# Tuning a minibinder against a DUF3861 protein

A small, polar serine stood out on the target, set among the valine, leucine and methionine side chains of a helical surface fringed with lysines. That surface belonged to a DUF3861 domain-containing protein from Pseudomonadota, and its partner was a 72-residue minibinder. Every structure and verdict here came from computation, with nothing measured at the bench.

Target sequence: MTGHLYKVTVEPLEDRKGNPVEAAPLCFEARCHDDLFAVVDKLQEKMPLSEADTQAFAVGLKLFSEVMMKNRDNPLFKSFKPAFTEFMMALKKG

Starting binder: NEEEEEEEDAYEIAVLIFAWYFILQPDGEEPSKEAALKVVNNYKDYFEDNEEEFELVVDAFWKLLKEEEEEQ

Predicted structure:
């Protein structure tokens, strides 16, 4: 199997009220069939989004896509796949 | 029936791979069935030992490549 292996770290900074949060970060590995950095760069070119929004969108989208495709028999993912397919085709055209 | 369902699933998978391919890849390589096989093969672990599904996806991806070329 080939792919780009990443360590993803989510470090909490503030709660919903704006108070600082001291908690251990969430860390996990994610393998992507595409270069995640290239995904960010290309979507920044396509989308009229801020840099921060593009990064969140691109990373979230690619990681979600990878999880869904590795778990295609999951009923929730199976039911969502047609809508996701339509979204991705629209994104490609845009 | 099961054959129609398998073909629709393969098409949806091909569309997803195709969308990522077009977002990420330049327009340098000429479309061909060999090119389709090469691209889909990068995602081969999605299919595990299901060679029939893999072949259906390659065929669907090839059709998408041809349709895209005709639109340009």
């Amino acid at each position: 199997m080939t792919g780009h292996l990443y360590k993803v770290t989510v470090e909490p900074l503030e709660d919903r009220k704006g108070n600082p949060v001291e908690a251990a970060p969430l860390c996990f590995e994610a393998r992507c069939h595409d270069d995640l950095f290239a995904v960010v760069d290309k979507l920044q070119e396509k989308m009229p989004l801020s840099e921060a929004d593009t990064q969140a969108f691109a990373v979230g989208l690619k990681l979600f896509s990878e999880v869904m495709m590795k778990n295609r028999d999951n009923p929730l993912f199976k039911s969502f796949k047609p809508a996701f397919t339509e979204f991705m085709m629209a994104l490609k055209k845009g | 029936n099961e054959e129609e369902e398998e073909e629709e699933d393969a098409y949806e998978i091909a569309v997803l791979i195709f969308a990522w391919y077009f977002i990420l890849q330049p327009d340098g390589e000429e479309p061909s069935k060999e090119a389709a096989l090469k691209v889909v093969n990068n995602y081969k672990d999605y299919f595990e030992d299901n060679e029939e599904e893999f072949e259906l996806v390659v065929d669907a991806f090839w059709k998408l490549l041809k349709e895209e070329e005709e639109e340009q």

In the starting model, the binder's Trp20 hydrogen-bonded to that serine, Ser65, and nestled against the target's Val39, Leu61, Lys62 and Met88. The rest of the binder's first helix lay along the site, its second helix met the target near His33, and its third supplied salt bridges. A script chose the replacements, and each mutant was built on the running best and compared with it.

## Y43L and F47D

Where Y43L and F47D were made, predicted affinity fell steeply. In the binder's second helix, Tyr43 had rested on the target's His33 and Asp34, hydrogen-bonding to the latter, while Phe47 only grazed Arg72. The mutant could not be placed reliably on the target, so neither its contacts nor the share owed to each replacement could be read.

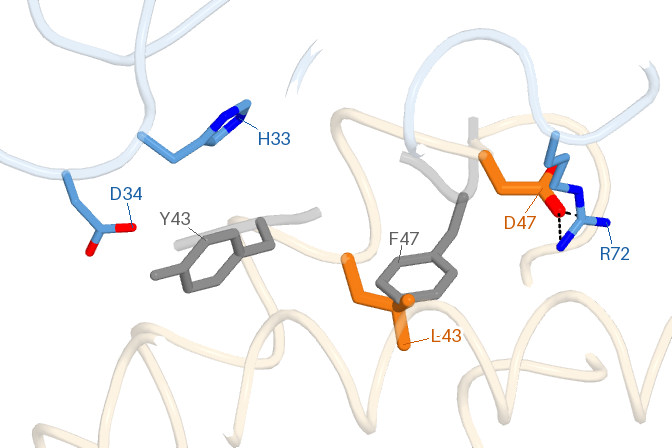
Y43L and F47D near the target's His33, Asp34 and Arg72, with old side chains in gray, new ones in orange and target residues in blue. The close-ups each come from a single predicted structure, whose polar contacts are dashed; some don't hold up in repeat predictions, and the text doesn't count them.

## V15A and Y43H

Swapping in V15A and Y43H made a stronger predicted binder, which became the running best. In the first helix, Ala15 kept valine's contact with the target's Met89 but lost Thr85. His43 stayed against the target's His33 and gave up Asp34. These losses did not explain the gain, though alanine's preference for helices may have helped.

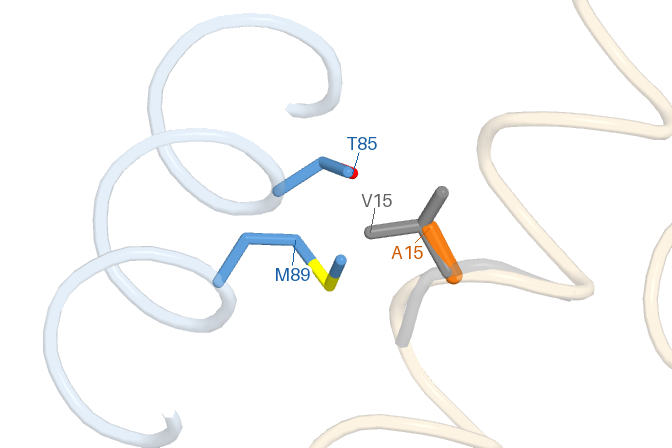
V15A beside the target's Thr85 and Met89.

## E53Q

In the E53Q mutant, the modelled bond with the target was about as strong as in the running best, which stayed in place. Glu53, in the binder's third helix, had formed a salt bridge with the target's Arg72. Glutamine offered a hydrogen bond instead, suggesting that a neutral polar partner was enough.

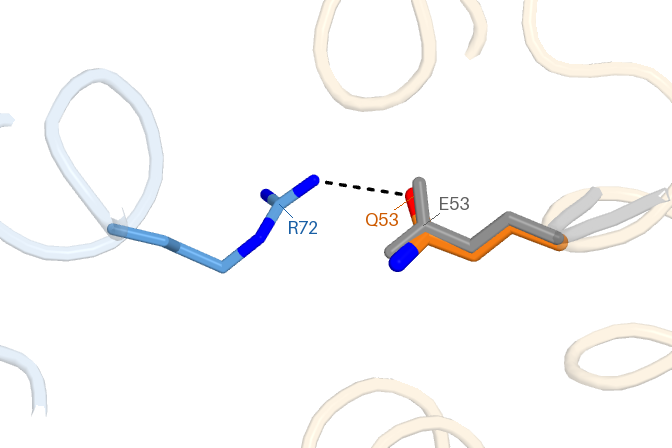
E53Q beside the target's Arg72.

## E12Q

Predicted binding, given E12Q, stayed level, and the replacement was not kept. In the binder's first helix, Gln12 lost glutamate's salt bridge to the target's Lys81 but lay against both Lys81 and Pro82. That charge pair appeared dispensable, perhaps because exposed salt bridges compete with water.

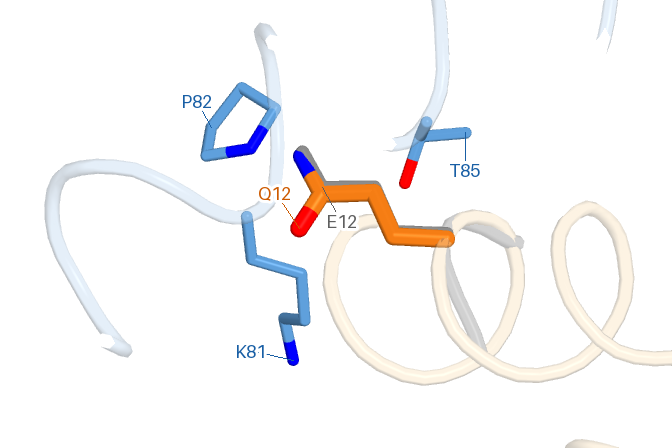
E12Q with the target's Lys81, Pro82 and Thr85.

## F18Y and E53R

For F18Y with E53R, the prediction was a loss of affinity. Tyr18, in the first helix, covered the target's Met89 and Lys92 just as phenylalanine had. Arg53, however, put a positive charge beside the target's Arg72, where a salt bridge had been. Repulsion was the likelier cause, although the two replacements were not separated.

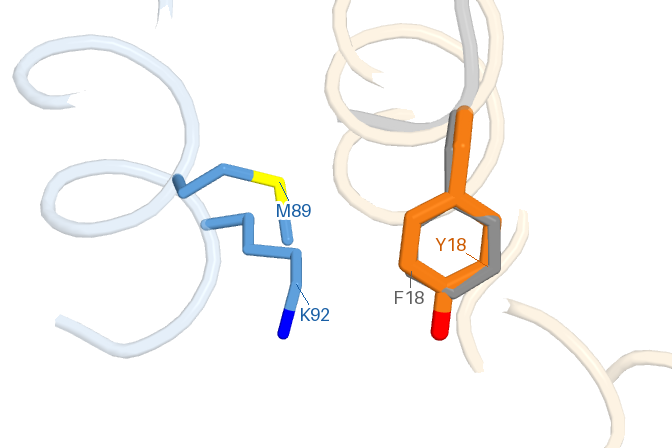
F18Y beside the target's Met89 and Lys92.

## I23E

Where I23E was made, computed affinity slipped. Ile23, late in the binder's first helix, had leaned on the target's Leu91 and Lys92, whereas glutamate found no lasting partner, and new contacts elsewhere did not compensate. A lysine neighbor can seem to invite an acid, but this spot probably favored hydrophobic contact with the leucine and the lysine's carbon chain.

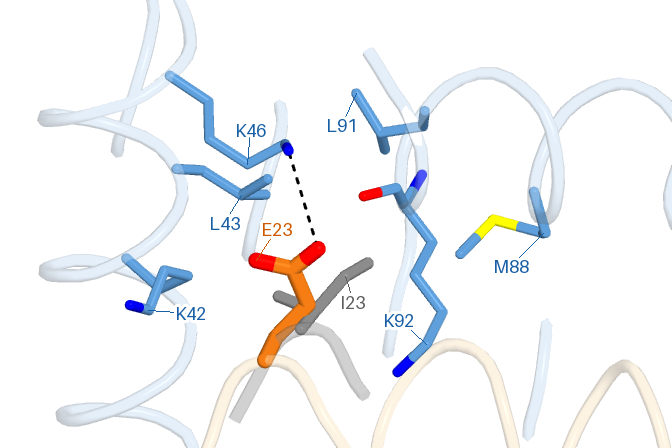
I23E with the target's Lys42, Leu43, Lys46, Met88, Leu91 and Lys92.

## D45V and Y46F

Swapping in D45V and Y46F left a weaker predicted binder. In the second helix, Val45 lost aspartate's hydrogen bond to the target's His33. Phe46 retained tyrosine's packing and its backbone hydrogen bond to Arg72, but without the hydroxyl it no longer hydrogen-bonded to His33 or Glu66. Together, the losses suggested that this patch needed polar partners.

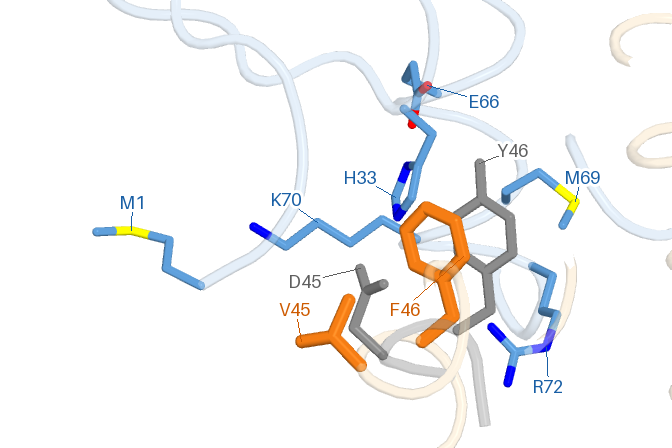
Y46F and D45V with the target's Met1, His33, Glu66, Met69, Lys70 and Arg72.

## I23L and D45L

In the mutant carrying I23L and D45L, the modelled bond was weaker than in the running best. Leu23 kept isoleucine's target contacts and added Lys42, Leu43 and Lys46. Yet Leu45 gave up the hydrogen bond to the target's His33, and the binder's Asp9, Ala15 and Leu16 each lost a contact. Extra packing in one place did not rescue the pair.

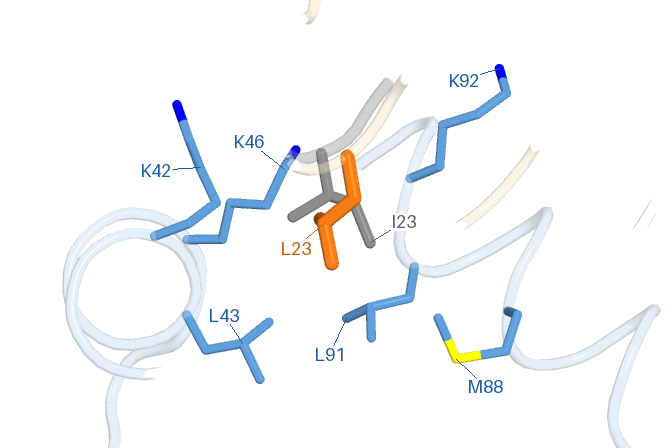
I23L with the target's Lys42, Leu43, Lys46, Met88, Leu91 and Lys92.

## Y46H and F47E

Predicted binding, given Y46H and F47E, dropped sharply. Tyr46 had tied together the target's His33, Glu66, Met69, Lys70 and Arg72. In a changed pose, His46 left all of them for Met1, hydrogen-bonding to its backbone, and Glu47 made no stable target contact. Either replacement might have unsettled the second helix.

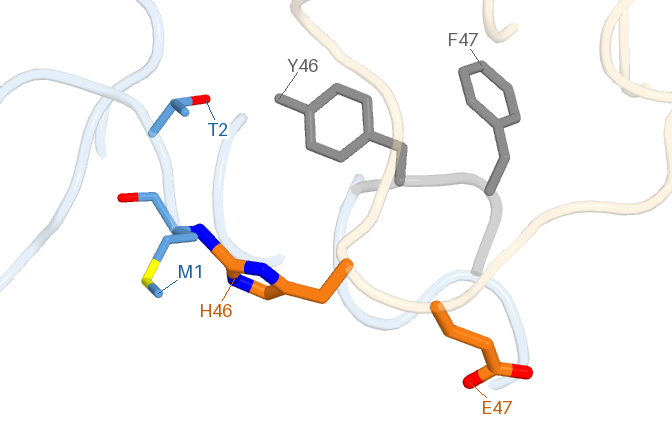
Y46H and F47E near the target's Met1 and Thr2, with the old binder laid onto the new pose.

## F18L and L24R

For F18L with L24R, the prediction was lower affinity. Leu18 preserved the contacts with the target's Met89 and Lys92. At the end of the first helix, Arg24 gained a salt bridge with the target's Asp34 but abandoned Ala38 and Val39, which leucine had covered. Trading hydrophobic cover for a charge pair may have been the cost, though F18L could have contributed.

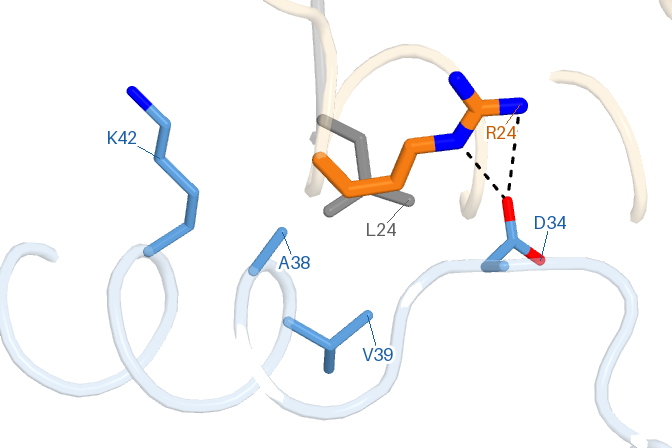
L24R with the target's Asp34, Ala38, Val39 and Lys42.

## E29I

Where E29I was made, predicted affinity climbed, and this mutant became the running best. Position 29 lay in a binder loop, and neither glutamate nor isoleucine held a steady contact with the target. The interface therefore offered no explanation, and any benefit was presumably indirect.

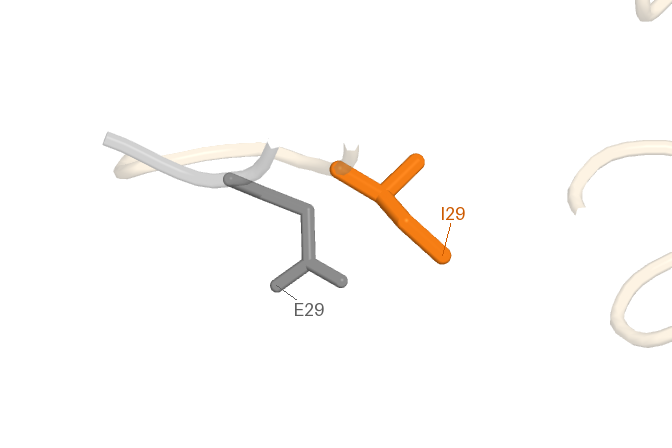
E29I, with no target residue close enough to be drawn.

## E12Q and I13D

Swapping in E12Q and I13D left an about equally good predicted binder, and neither was carried forward. Gln12 again gave up its salt bridge to the target's Lys81. Next door, where isoleucine had rested on Met69 and Arg72, Asp13 kept Met69 and formed salt bridges with Arg72 and Lys81. This basic edge of the target seemed to tolerate moving an acid along the helix.

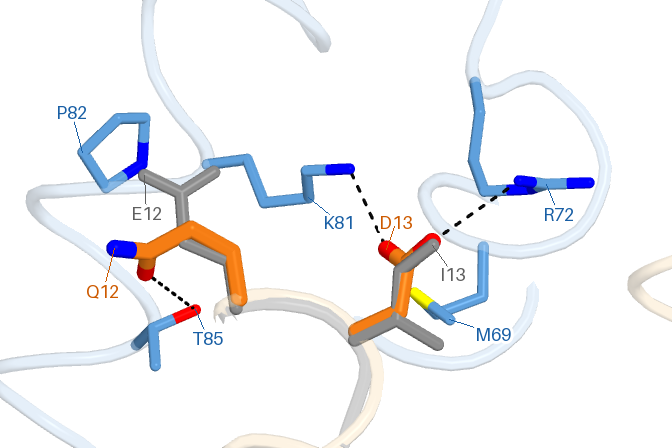
E12Q and I13D with the target's Met69, Arg72, Lys81, Pro82 and Thr85.

## A19L

In the A19L mutant, the modelled bond was weaker than in the running best. Ala19, in the binder's first helix, had faced the target's Met88 and Met89. Leucine also reached Lys92, but the binder's Asp9, Glu12 and Ala15 each lost a contact. The larger side chain probably propped the helix away from the surface.

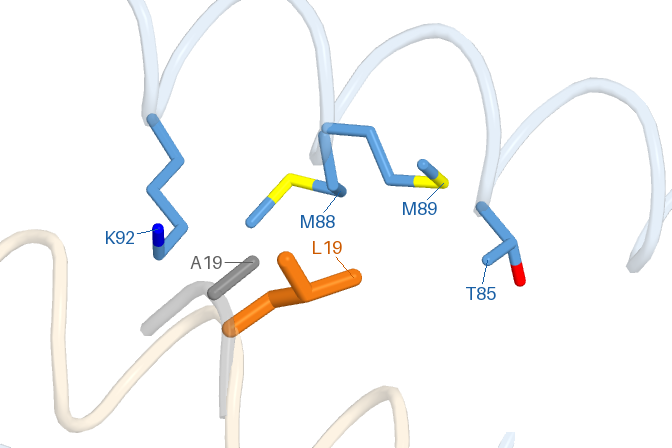
A19L with the target's Thr85, Met88, Met89 and Lys92.

## L16I and N42E

Predicted binding, given L16I and N42E, rose, and both joined the running best. Ile16 kept leucine's contacts with the target's Met69, Phe84 and Thr85 but released Lys81 and Met88. Meanwhile, the binder's Glu12 settled against Lys81 and Ile17 against Met69. Glu42, in the second helix, only brushed the target, much like asparagine before it. A better-seated first helix was plausible, but neither replacement could claim the gain alone.

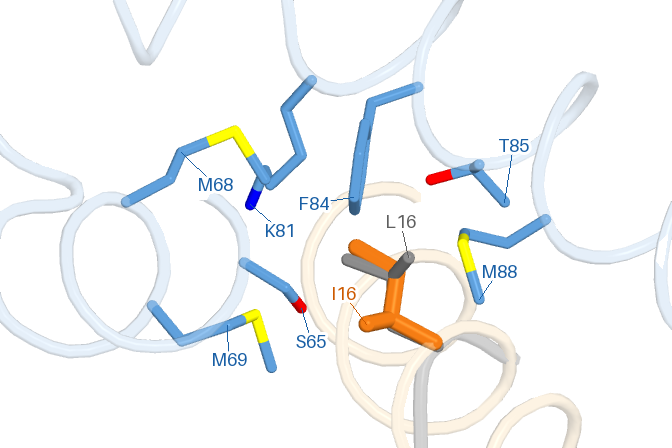
L16I with the target's Ser65, Met68, Met69, Lys81, Phe84, Thr85 and Met88.

## F47I

For F47I, the prediction was a large loss of affinity. No reliable bound pose emerged, even though Phe47 had only skimmed the target's Arg72. So slight a contact could not explain the result. The ring may instead have supported the binder's own fold, which would also fit the poor showing of the mutants containing F47D and F47E.

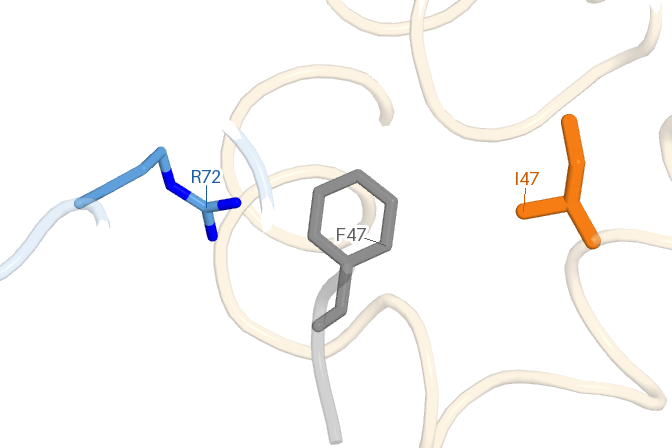
F47I near the target's Arg72, with the mutant laid onto the earlier design's pose.

## I16L and E53L

Where I16L and E53L were made, computed affinity declined. Leu16 regained the target's Lys81 and Met88, while the binder's Ile17 lost Met69 again. Leu53 hardly reached the target's Arg72, offering neither glutamate's salt bridge nor glutamine's hydrogen bond. Both changes were plausible contributors.

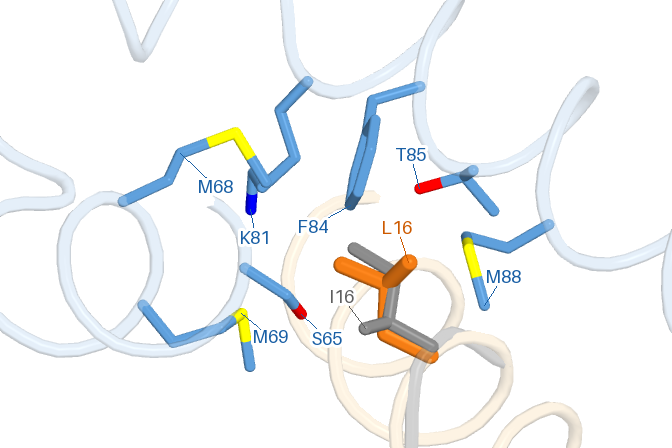
I16L with the target's Ser65, Met68, Met69, Lys81, Phe84, Thr85 and Met88.

## A19L with Ile16 and Glu42 in place

Swapping A19L into the newer running best left a far weaker predicted binder. Alanine had touched only the target's Met88, and leucine added Met89 and Lys92. However, the binder's Glu12 and Ile16 came off Thr85, and Ala15 came off Met89. Once more, bulk here seemed to pry its neighbors loose.

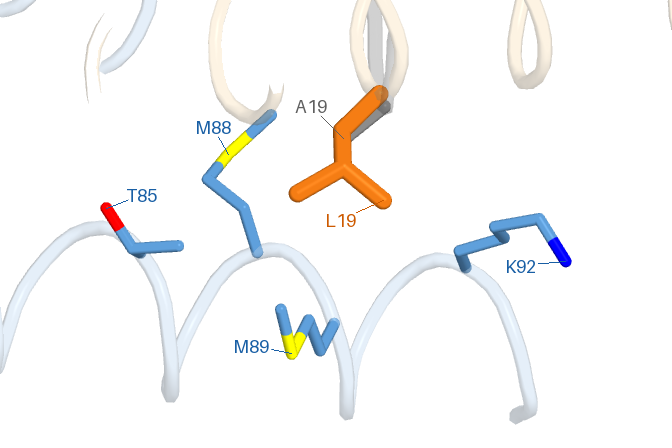
A19L with the target's Thr85, Met88, Met89 and Lys92.

## D9T and F47K

In the mutant carrying D9T and F47K, the modelled bond was weaker than in the running best. Thr9, in the first helix, lost aspartate's salt bridge to the target's Lys81. Lys47 merely grazed Arg72 and Asp73, and the binder's Ile17 and Phe18 lost their methionine contacts. The result fitted a supporting role for Phe47, though the missing salt bridge may also have mattered.

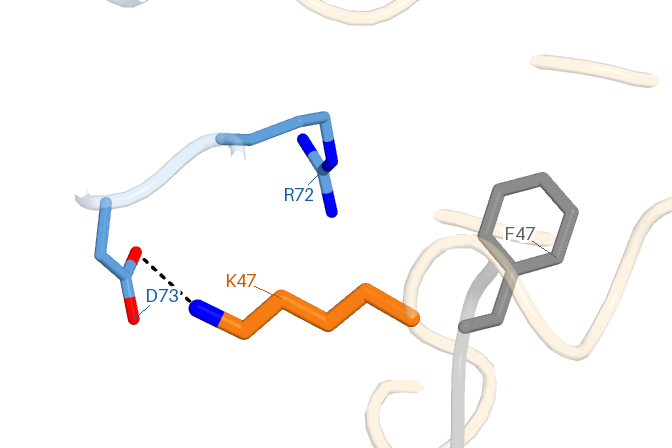
F47K near the target's Arg72 and Asp73.

## The resulting design

The best design overall carried V15A, L16I, E29I, N42E and Y43H. It was predicted to bind far better than the starting binder, with a confidently modelled interface.

Final binder: NEEEEEEEDAYEIAAIIFAWYFILQPDGIEPSKEAALKVVNEHKDYFEDNEEEFELVVDAFWKLLKEEEEEQ

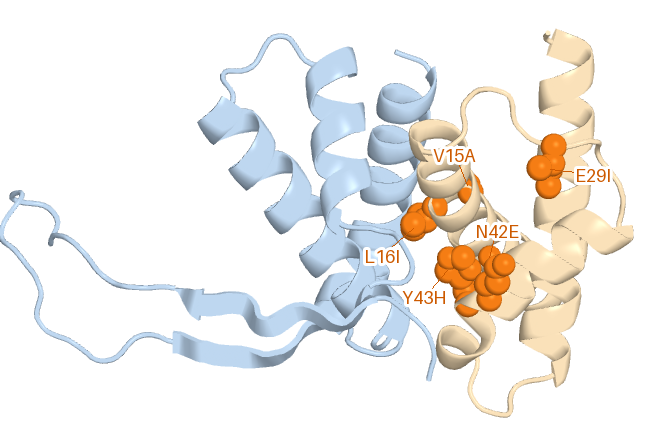
The whole final complex, with the target in pale blue, the binder in pale orange and side chains that differ from the start as orange spheres.

## What this target wanted

The predictions favored a closely seated, largely hydrophobic first helix on the binder. Trp20 filled the site around the target's Ser65, although it was never replaced to test its importance. Ile16 and Ile17 met the target's Met69, Phe18 lay on Met89 and Lys92, Ile23 covered Leu91, and Leu24 covered Ala38 and Val39. Alanine suited position 19 and accompanied a gain at 15. Bulk at 19 was disfavored, as were designs with charges at 23 or 24.

In the second helix, the predictions favored keeping Asp45 and Tyr46 as hydrogen-bond partners for the target's His33, with the tyrosine also reaching Glu66. Phe47 was best left alone despite its slight target contact, since every mutant that replaced it fared worse.

The target's basic rim was more forgiving. Glutamate or glutamine served at binder positions 12 and 53, facing Lys81 and Arg72 respectively, while designs with arginine or leucine at 53 lost ground. Above all, the predictions favored side chains that let their neighbors stay seated over those that simply touched more of the target.